# Remodelling a nanobody against a Fic/DOC family protein

The starting design was a nanobody (VHH) that sat against a bacterial Fic/DOC family protein mainly through CDR2, supported by its framework face and CDR3.

Target sequence: MNHFRAFDFILQNYAQSLNEKIIKHLHKILKTNTTDADLDWFNVGEYKALANTIGDKENSPPDKVTSDMEKLIDDYLMLSKYDFHTLLKFHVDFEAIHPFQDGNGRVGRLLLFKECLNHGIIPFIIDNDHKQFYSRGLREIYRESGYLTDTCLSAQDKYTAYCKHFVKDFR

Starting design: EVQLVESGGGQVETGGSLRLSCQASGSNFEDYLLAWFRQRPGKEREFVATIDEDQGTETYGSSVKGRFTISRDNAKSTVYLQMNSLKPEDTAVYYCYARNGYSDSWGQGTQVTVSS

Predicted structure:
């Protein structure tokens, strides 16, 4: 339910320039109506209150999240060219900050999908077949950047194949 | 919906280690955020650790960071809490917790007692 609402928001707003409000709003859409009455640390639609880690990597500390996100967004918006690799770099940098208490992977992938549409790049979905390789790709990004790139290109190829098949069946 | 059963609690001396396990039954374990909470004598229940369902993102309460490690095994539908360098202050009932976009569930708790 919430995942479909997030895609509907993206399809209606993909051409809007990326900003902090959009990022927080996607988190709010994804986490609204989740059952968590007694857990203050979820911060629906707001940045994390407690430090978090992925594997052995420590992400931005909570008191640096706002400034790190502002710099990330500002640097991204100042780019002269947008292609697959610049969008993927934004994604990697977003996940390194890990600004929310949870749901960062989903928000990050939705933002990547949105920005693909905004810049005329064929988007992709990380499905169950790709999820393990995607997670490895992020963990290993500074040791071997090819794992994430190859996984996302493979997901893009699969998405392209589905789009060609679907259009053929309805034409 | 998931049912949760904790195990591995018991008595251990200060400085010791203990590993808690929480077995889930039900479908779609891989879609759940998993957590451990504890309730110390005379205190309110407090957050200990969580591991998410997407990237395995870990968050720890300040009193246990560096000493406790949460992990999950989706193939066995199990979440673990490795507790090292235990202190008398860690004496509590430890609860397993799971949630997704539809529901949440709590285990019945397992007692951990840390003696001098």
């Amino acid at each position: 339910m919430n995942h479909f609402r997030a895609f509907d928001f993206i399809l209606q707003n993909y051409a809007q320039s990326l900003n902090e409000k959009i990022i927080k709003h996607l988190h709010k859409i994804l986490k609204t109506n989740t059952t968590d009455a007694d857990l203050d640390w979820f911060n629906v639609g707001e940045y994390k209150a407690l430090a978090n880690t992925i594997g052995d990597k420590e992400n931005s500390p909570p008191d640096k999240v706002t400034s790190d996100m502002e710099k990330l967004i500002d640097d991204y918006l100042m780019l002269s060219k947008y292609d697959f690799h610049t969008l993927l770099k934004f994604h990697v940098d977003f996940e390194a900050i890990h600004p929310f208490q949870d749901g960062n992977g989903r928000v990050g992938r939705l933002l990547l999908f949105k920005e693909c549409l905004n810049h005329g790049i064929i988007p992709f979905i990380i499905d169950n077949d790709h999820k393990q390789f995607y997670s490895r790709g992020l963990r290993e990004i500074y040791r071997e950047s090819g794992y994430l790139t190859d996984t996302c290109l493979s997901a893009q190829d699969k998405y392209t194949a589905y789009c060609k098949h679907f259009v053929k069946d309805f034409r | 919906e998931v049912q949760l059963v904790e195990s591995g609690g018991g008595q251990v001396e200060t400085g010791g280690s203990l590993r808690l396990s929480c077995q889930a039954s039900g479908s779609n374990f891989e879609d759940y955020l998993l957590a451990w909470f504890r309730q110390r004598p005379g205190k309110e229940r407090e957050f200990v650790a969580t591991i998410d369902e997407d990237q395995g993102t870990e968050t720890y309460g300040s009193s246990v960071k560096g000493r406790f490690t949460i992990s999950r095994d989706n193939a066995k539908s199990t979440v673990y809490l490795q507790m090292n360098s235990l202190k008398p202050e860690d004496t509590a009932v430890y609860y397993c917790y799971a949630r997704n976009g539809y529901s949440d569930s709590w285990g019945q708790g397992t007692q951990v007692t840390v003696s001098s």

All structures and effects described here were predicted by computer, not measured. Numbering is sequential along each chain.

In CDR2, Glu53 formed a salt bridge with target Arg106, and Asp54 paired with target Arg109 and Lys131. Binder Thr57 and Thr59 hydrogen-bonded to target His98 and Gln101 respectively, while the intervening Glu58 bonded backbone to backbone with target Thr53. Framework Phe47 rested on target Trp41 and Leu50, and binder Phe37 and Tyr97 leaned on target Leu39. From CDR3, Arg99 reached target Thr35 and Asp36.

## 1. T57P+E58Q

For binding to the target, T57P+E58Q was predicted to be very harmful. Binder Thr57 had nestled against target Asn52 and His98, but the mutant could not be placed reliably. Proline lacks threonine's hydroxyl and constrains the chain, so it may have disturbed both the His98 hydrogen bond and the neighbouring backbone pairing.

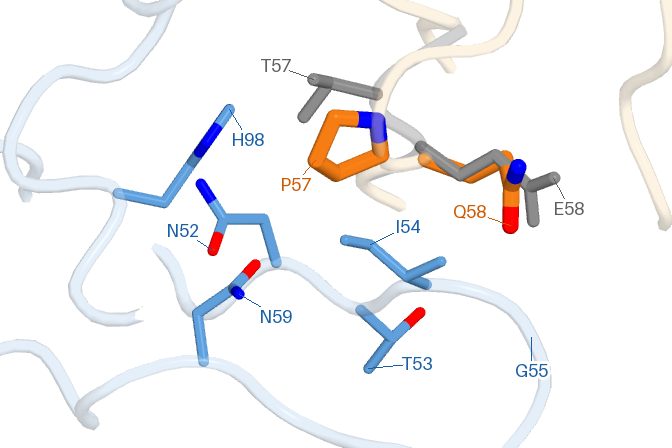
T57P+E58Q near target Asn52, Thr53 and His98, with old side chains gray, new ones orange and target residues blue. In every panel, a dashed line is a polar contact in that particular model; the text counts only contacts that most of the models share.

## 2. D54Q+Y102E

D54Q+Y102E was expected to weaken binding greatly. Binder Gln54 hydrogen-bonded to target Arg109 and, through its backbone, Ser135, but a neutral amide could not replace aspartate's salt bridges. Binder Tyr102 had only grazed the target, making the lost charge the likelier cause.

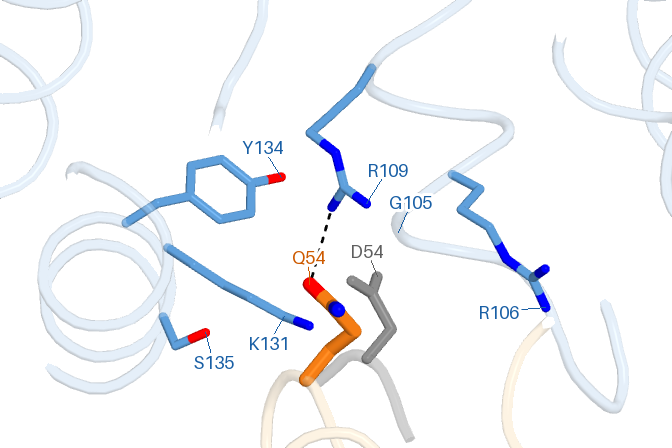
D54Q among target Arg109, Lys131 and Ser135.

## 3. E53D+G101T+S103Q+D104T

Against the running best, still the starting design, E53D+G101T+S103Q+D104T was predicted to give a better binder, and it was carried forward. The shorter Asp53 kept the salt bridge to target Arg106, though the backbone bond to target Lys131 went. Binder Thr101 settled against target Thr34, which glycine had only brushed, while binder positions 103 and 104 contributed little contact. Added packing with charge preserved plausibly helped, but no mutation can be credited alone.

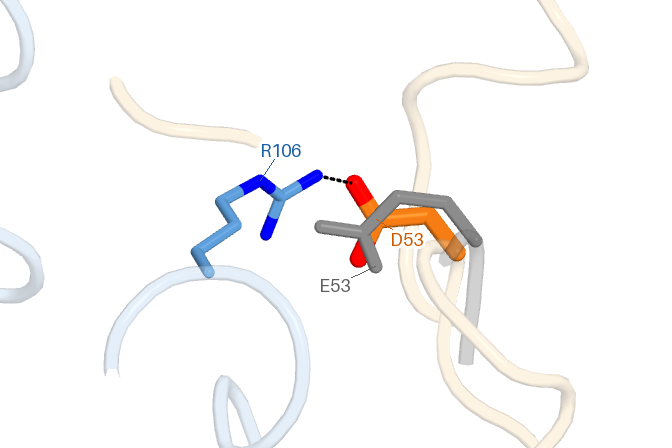
E53D beside target Arg106.

## 4. D52N+Y97A

The prediction for D52N+Y97A came down to poorer binding. Binder Asn52 gained a hydrogen bond to target Asp102, but Ala97 gave up tyrosine's bond to target Asp36 and its packing against Asp38 and Leu39. Binder Phe37 also left that patch, and these losses may have outweighed the gain.

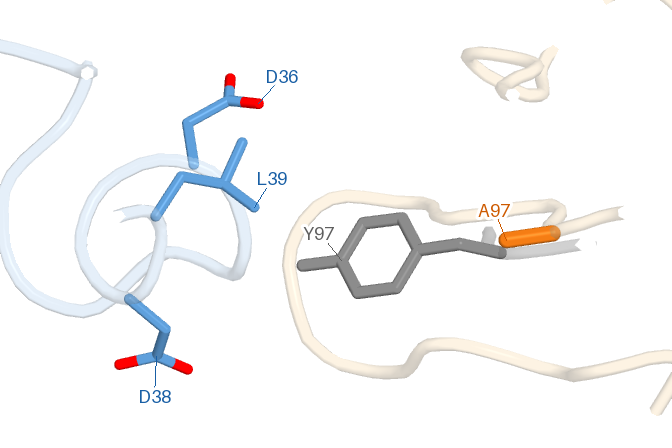
Y97A near target Asp36, Asp38 and Leu39.

## 5. L33S+D53Q+T57L+Y97R

With L33S+D53Q+T57L+Y97R applied, the modelled hold on the target weakened sharply. No dependable binding geometry emerged. Removing the charge facing target Arg106 and the hydroxyl facing target His98 could each have mattered, as could replacing the packing side chains of binder Leu33 and Tyr97.

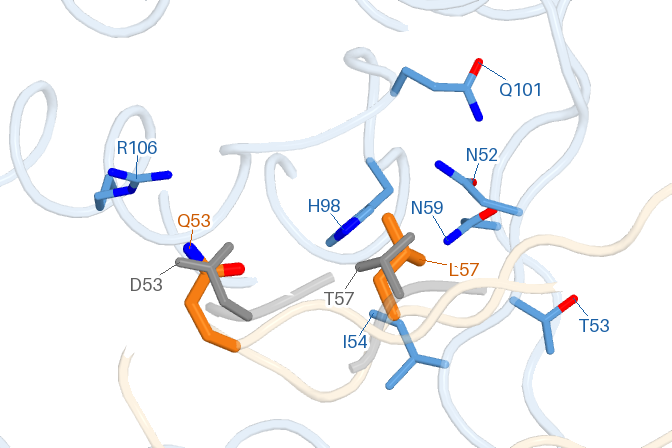
D53Q+T57L with target Asn52, His98 and Arg106.

## 6. D53S+G56S

D53S+G56S did considerable harm to predicted binding. Binder Ser53 lost the salt bridge to target Arg106, while Ser56, like glycine before it, merely skimmed target Thr53. Binder Asp54 regained its bridge to target Lys131, but framework packing on target Leu39 disappeared. A short, neutral hydroxyl was probably a poor substitute for a carboxylate opposite arginine.

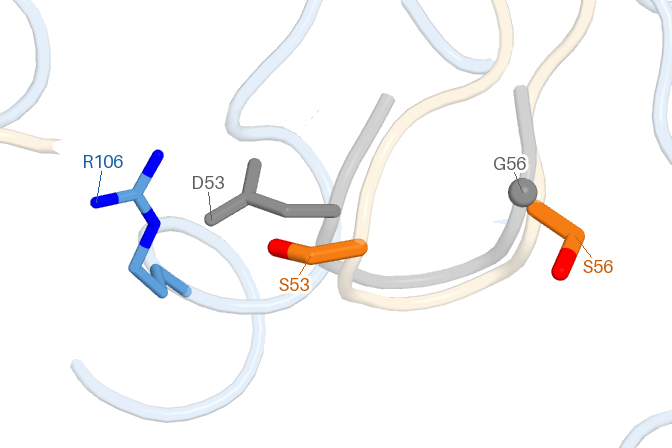
D53S+G56S with target Arg106.

## 7. E58I+Y97D

E58I+Y97D was expected to improve binding and became the running best. Binder Ile58 kept the backbone bond to target Thr53, and its branched side chain may favor the extended conformation suited to such pairing. Binder Asp97 made no lasting contact, so tyrosine's interactions were dispensable here. Binder Thr50 returned to target Trp41, but binder Asp52 and Asp53 approached the like-charged target Asp102. These mixed changes do not clearly explain the gain.

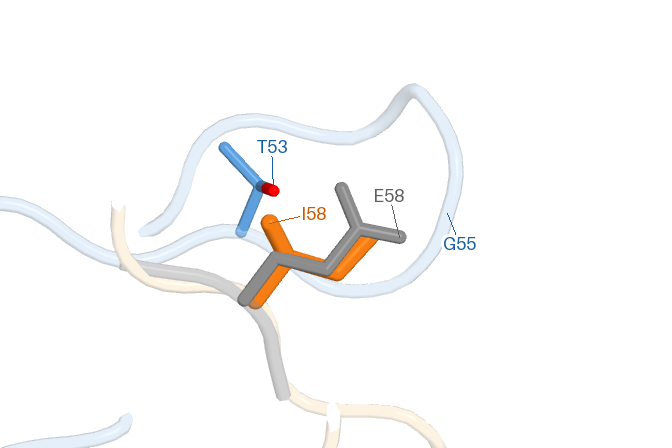
E58I beside target Thr53 and Gly55.

## 8. L33N+D97S

Compared with the running best, L33N+D97S was predicted to make a better binder, and both mutations were kept. Neither position gained contacts: binder Asn33 stayed at the fringe of target Asp36 and Asp102, and binder Ser97 remained unengaged. Binder Arg99, however, traded its hydrogen bond to the target Thr35 backbone for a salt bridge with Asp36. Removing a negative charge near this acidic stretch may have helped indirectly.

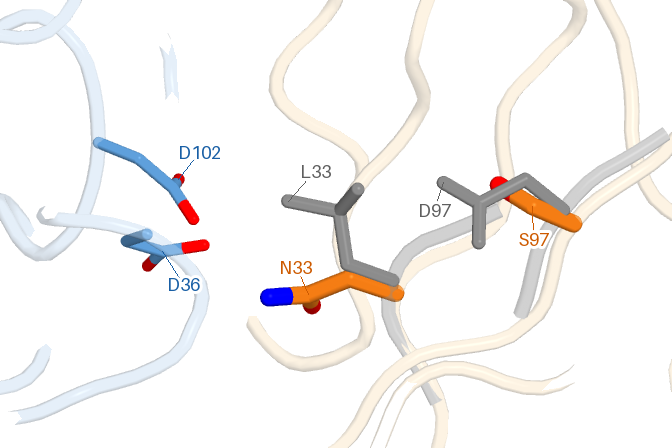
L33N+D97S with target Asp36 and Asp102.

## 9. I58H+T101N

The computed verdict on I58H+T101N was poorer binding. Both positions kept their backbone bonds, binder Asn101 still lay against target Thr34, and binder His58 added packing on target Gly55. The contacts do not explain the decline, although both mutations removed a beta-branched side chain that might have steadied the backbone.

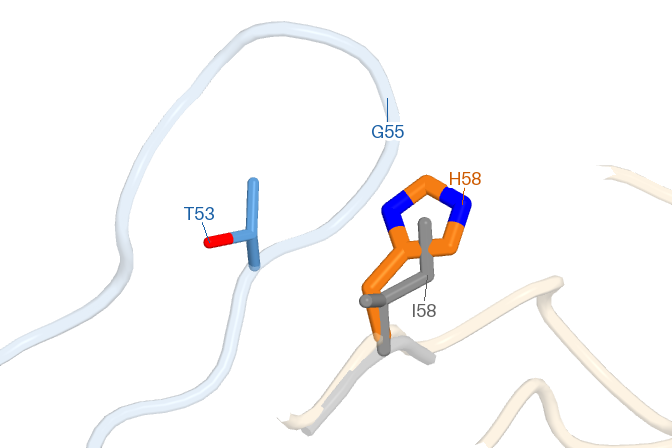
I58H beside target Thr53 and Gly55.

## 10. D52N+D54S+T57H+T59H

On applying D52N+D54S+T57H+T59H, association with the target was predicted to weaken severely. The nanobody's placement became uncertain. It had lost the carboxylate serving target Arg109 and Lys131, and bulky histidines may have fitted poorly where threonines had bonded to target His98 and Gln101.

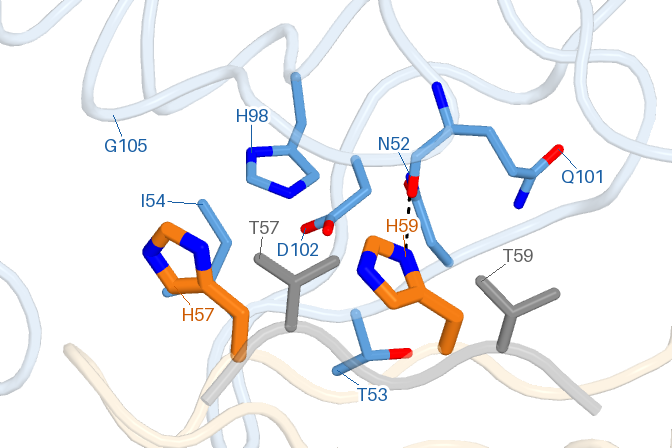
T57H+T59H near target Asn52, His98 and Gln101.

## 11. N33L+Q55L+T57E+T101L

For modelled binding, N33L+Q55L+T57E+T101L was very damaging. Binder Gln55 had hydrogen-bonded to target Glu95 and the Gly105 backbone, whereas leucine offered only packing, extending to target Tyr134 and Leu138. Binder Glu57 bonded to target His98 and Asn104 but left Asn52, and binder Leu101 lost the backbone pairing with target Thr35. Extra hydrophobic contact apparently could not repay the polar bonds lost.

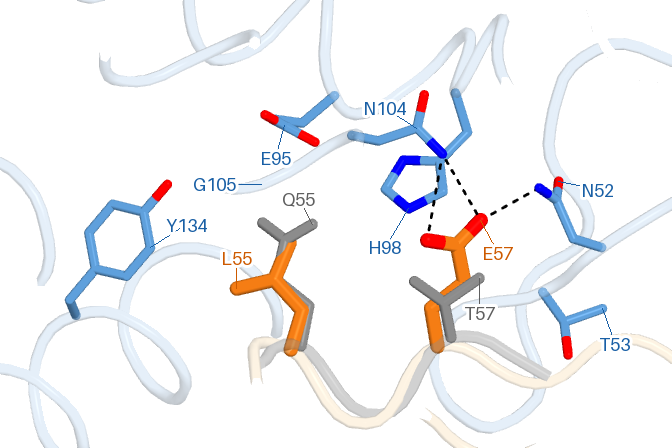
Q55L+T57E among target Glu95, His98, Asn104 and Tyr134.

## 12. T57W+T59R

T57W+T59R was expected to weaken binding drastically, and no convincing complex formed. Both binder threonines had combined close packing with a hydrogen bond. Tryptophan and arginine can donate hydrogen bonds too, but one or both were probably too large for the space around target His98 and Gln101.

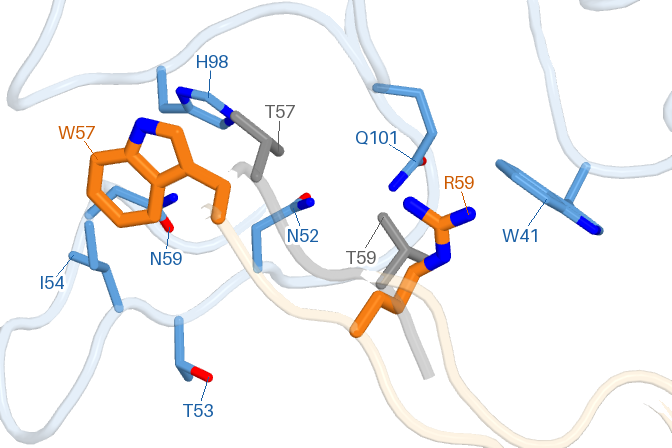
T57W+T59R near target Trp41, His98 and Gln101.

## 13. D54Y+R99N

Against the running best, D54Y+R99N was predicted to leave a much poorer binder. Binder Tyr54 packed broadly and hydrogen-bonded to target Glu95, while binder Asn99 hydrogen-bonded to target Asp36. Yet both positions lost their salt bridges, the nanobody shifted, and its Asp53 parted from target Arg106. Charge pairing seemed to matter more than added surface.

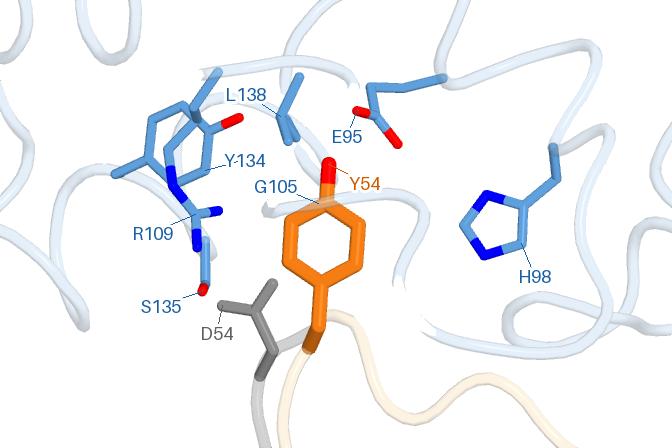
D54Y among target Glu95, His98, Arg109 and Tyr134.

## 14. D52Y+I58F

The bottom line on D52Y+I58F was far poorer predicted binding. Binder Tyr52 removed a like-charge pairing with target Asp102, and binder Phe58 lay against target Thr53 and Gly55. However, binder Asp53 and Asp54 lost their salt bridges, suggesting that aromatic bulk had displaced the acidic tip of CDR2.

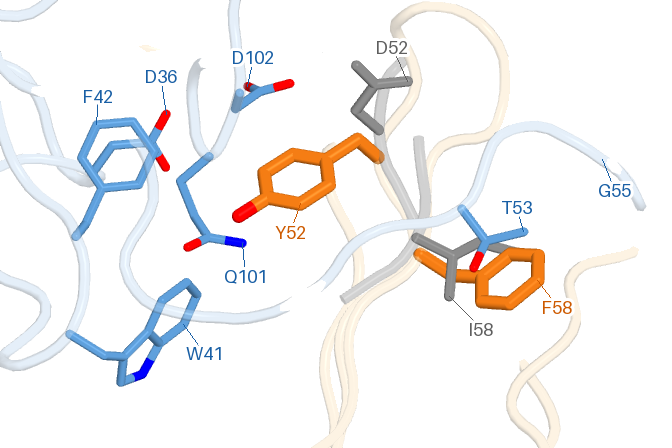
D52Y+I58F with target Thr53, Gly55 and Asp102.

## 15. I58E+T101G

With I58E+T101G restoring the original residues, the grip on the target was predicted to weaken. Both backbone pairings survived, and new hydrogen bonds even appeared. But binder Gly101 no longer packed against target Thr34, and binder Asn100 lost its backbone bond to target Thr35. Reduced packing and a more flexible CDR3 may have contributed.

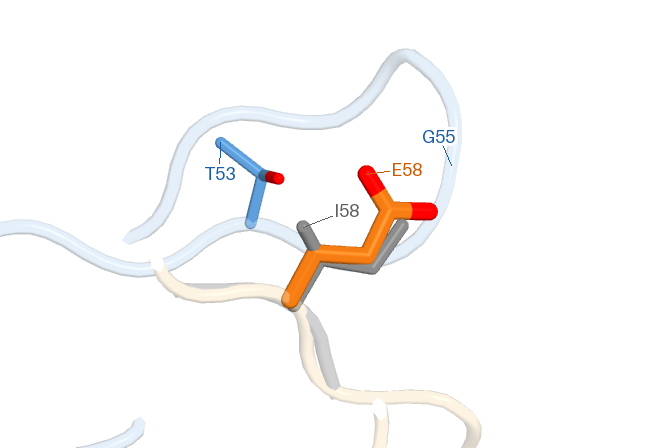
I58E beside target Thr53 and Gly55.

## The final design and what this target wants

The best design was mutant 8, carrying L33N+E53D+E58I+Y97S+G101T+S103Q+D104T relative to the start. It was predicted to bind far better than the starting design, with a confidently modelled interface.

Final design: EVQLVESGGGQVETGGSLRLSCQASGSNFEDYNLAWFRQRPGKEREFVATIDDDQGTITYGSSVKGRFTISRDNAKSTVYLQMNSLKPEDTAVYYCSARNTYQTSWGQGTQVTVSS

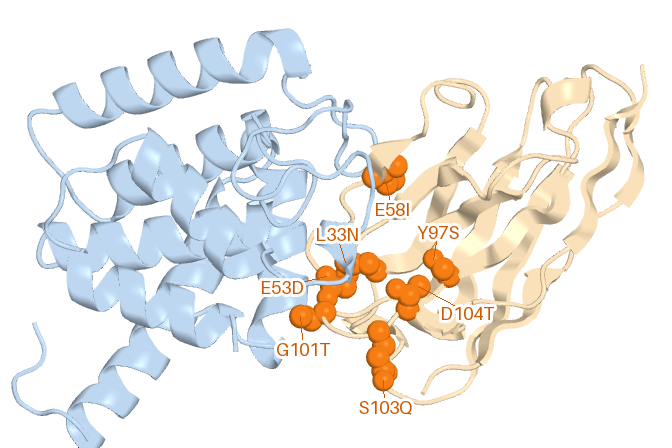
The final complex, with the target pale blue, the binder pale orange and side chains that differ from the start as orange spheres.

The predictions favor an acidic CDR2 tip, with binder Asp53 facing target Arg106 and binder Asp54 facing target Arg109 and Lys131. Alongside it, they favor polar Gln55 for target Glu95 and Gly105, and compact, hydroxyl-bearing Thr57 and Thr59 for target His98 and Gln101. Beta-branched residues appear to suit the backbone pairings, binder Ile58 with target Thr53 and binder Thr101 with target Thr35. Binder Arg99 supplies a positive charge for target Asp36, and framework Phe47 covers target Trp41, while binder positions 33 and 97 can be small and polar.

Since mutations always came in groups, these individual preferences remain inferences. Taken together, the predictions argue against neutralizing the acidic tip, replacing the CDR2 threonines with proline or larger residues, or crowding that loop with aromatics, even when doing so creates new contacts.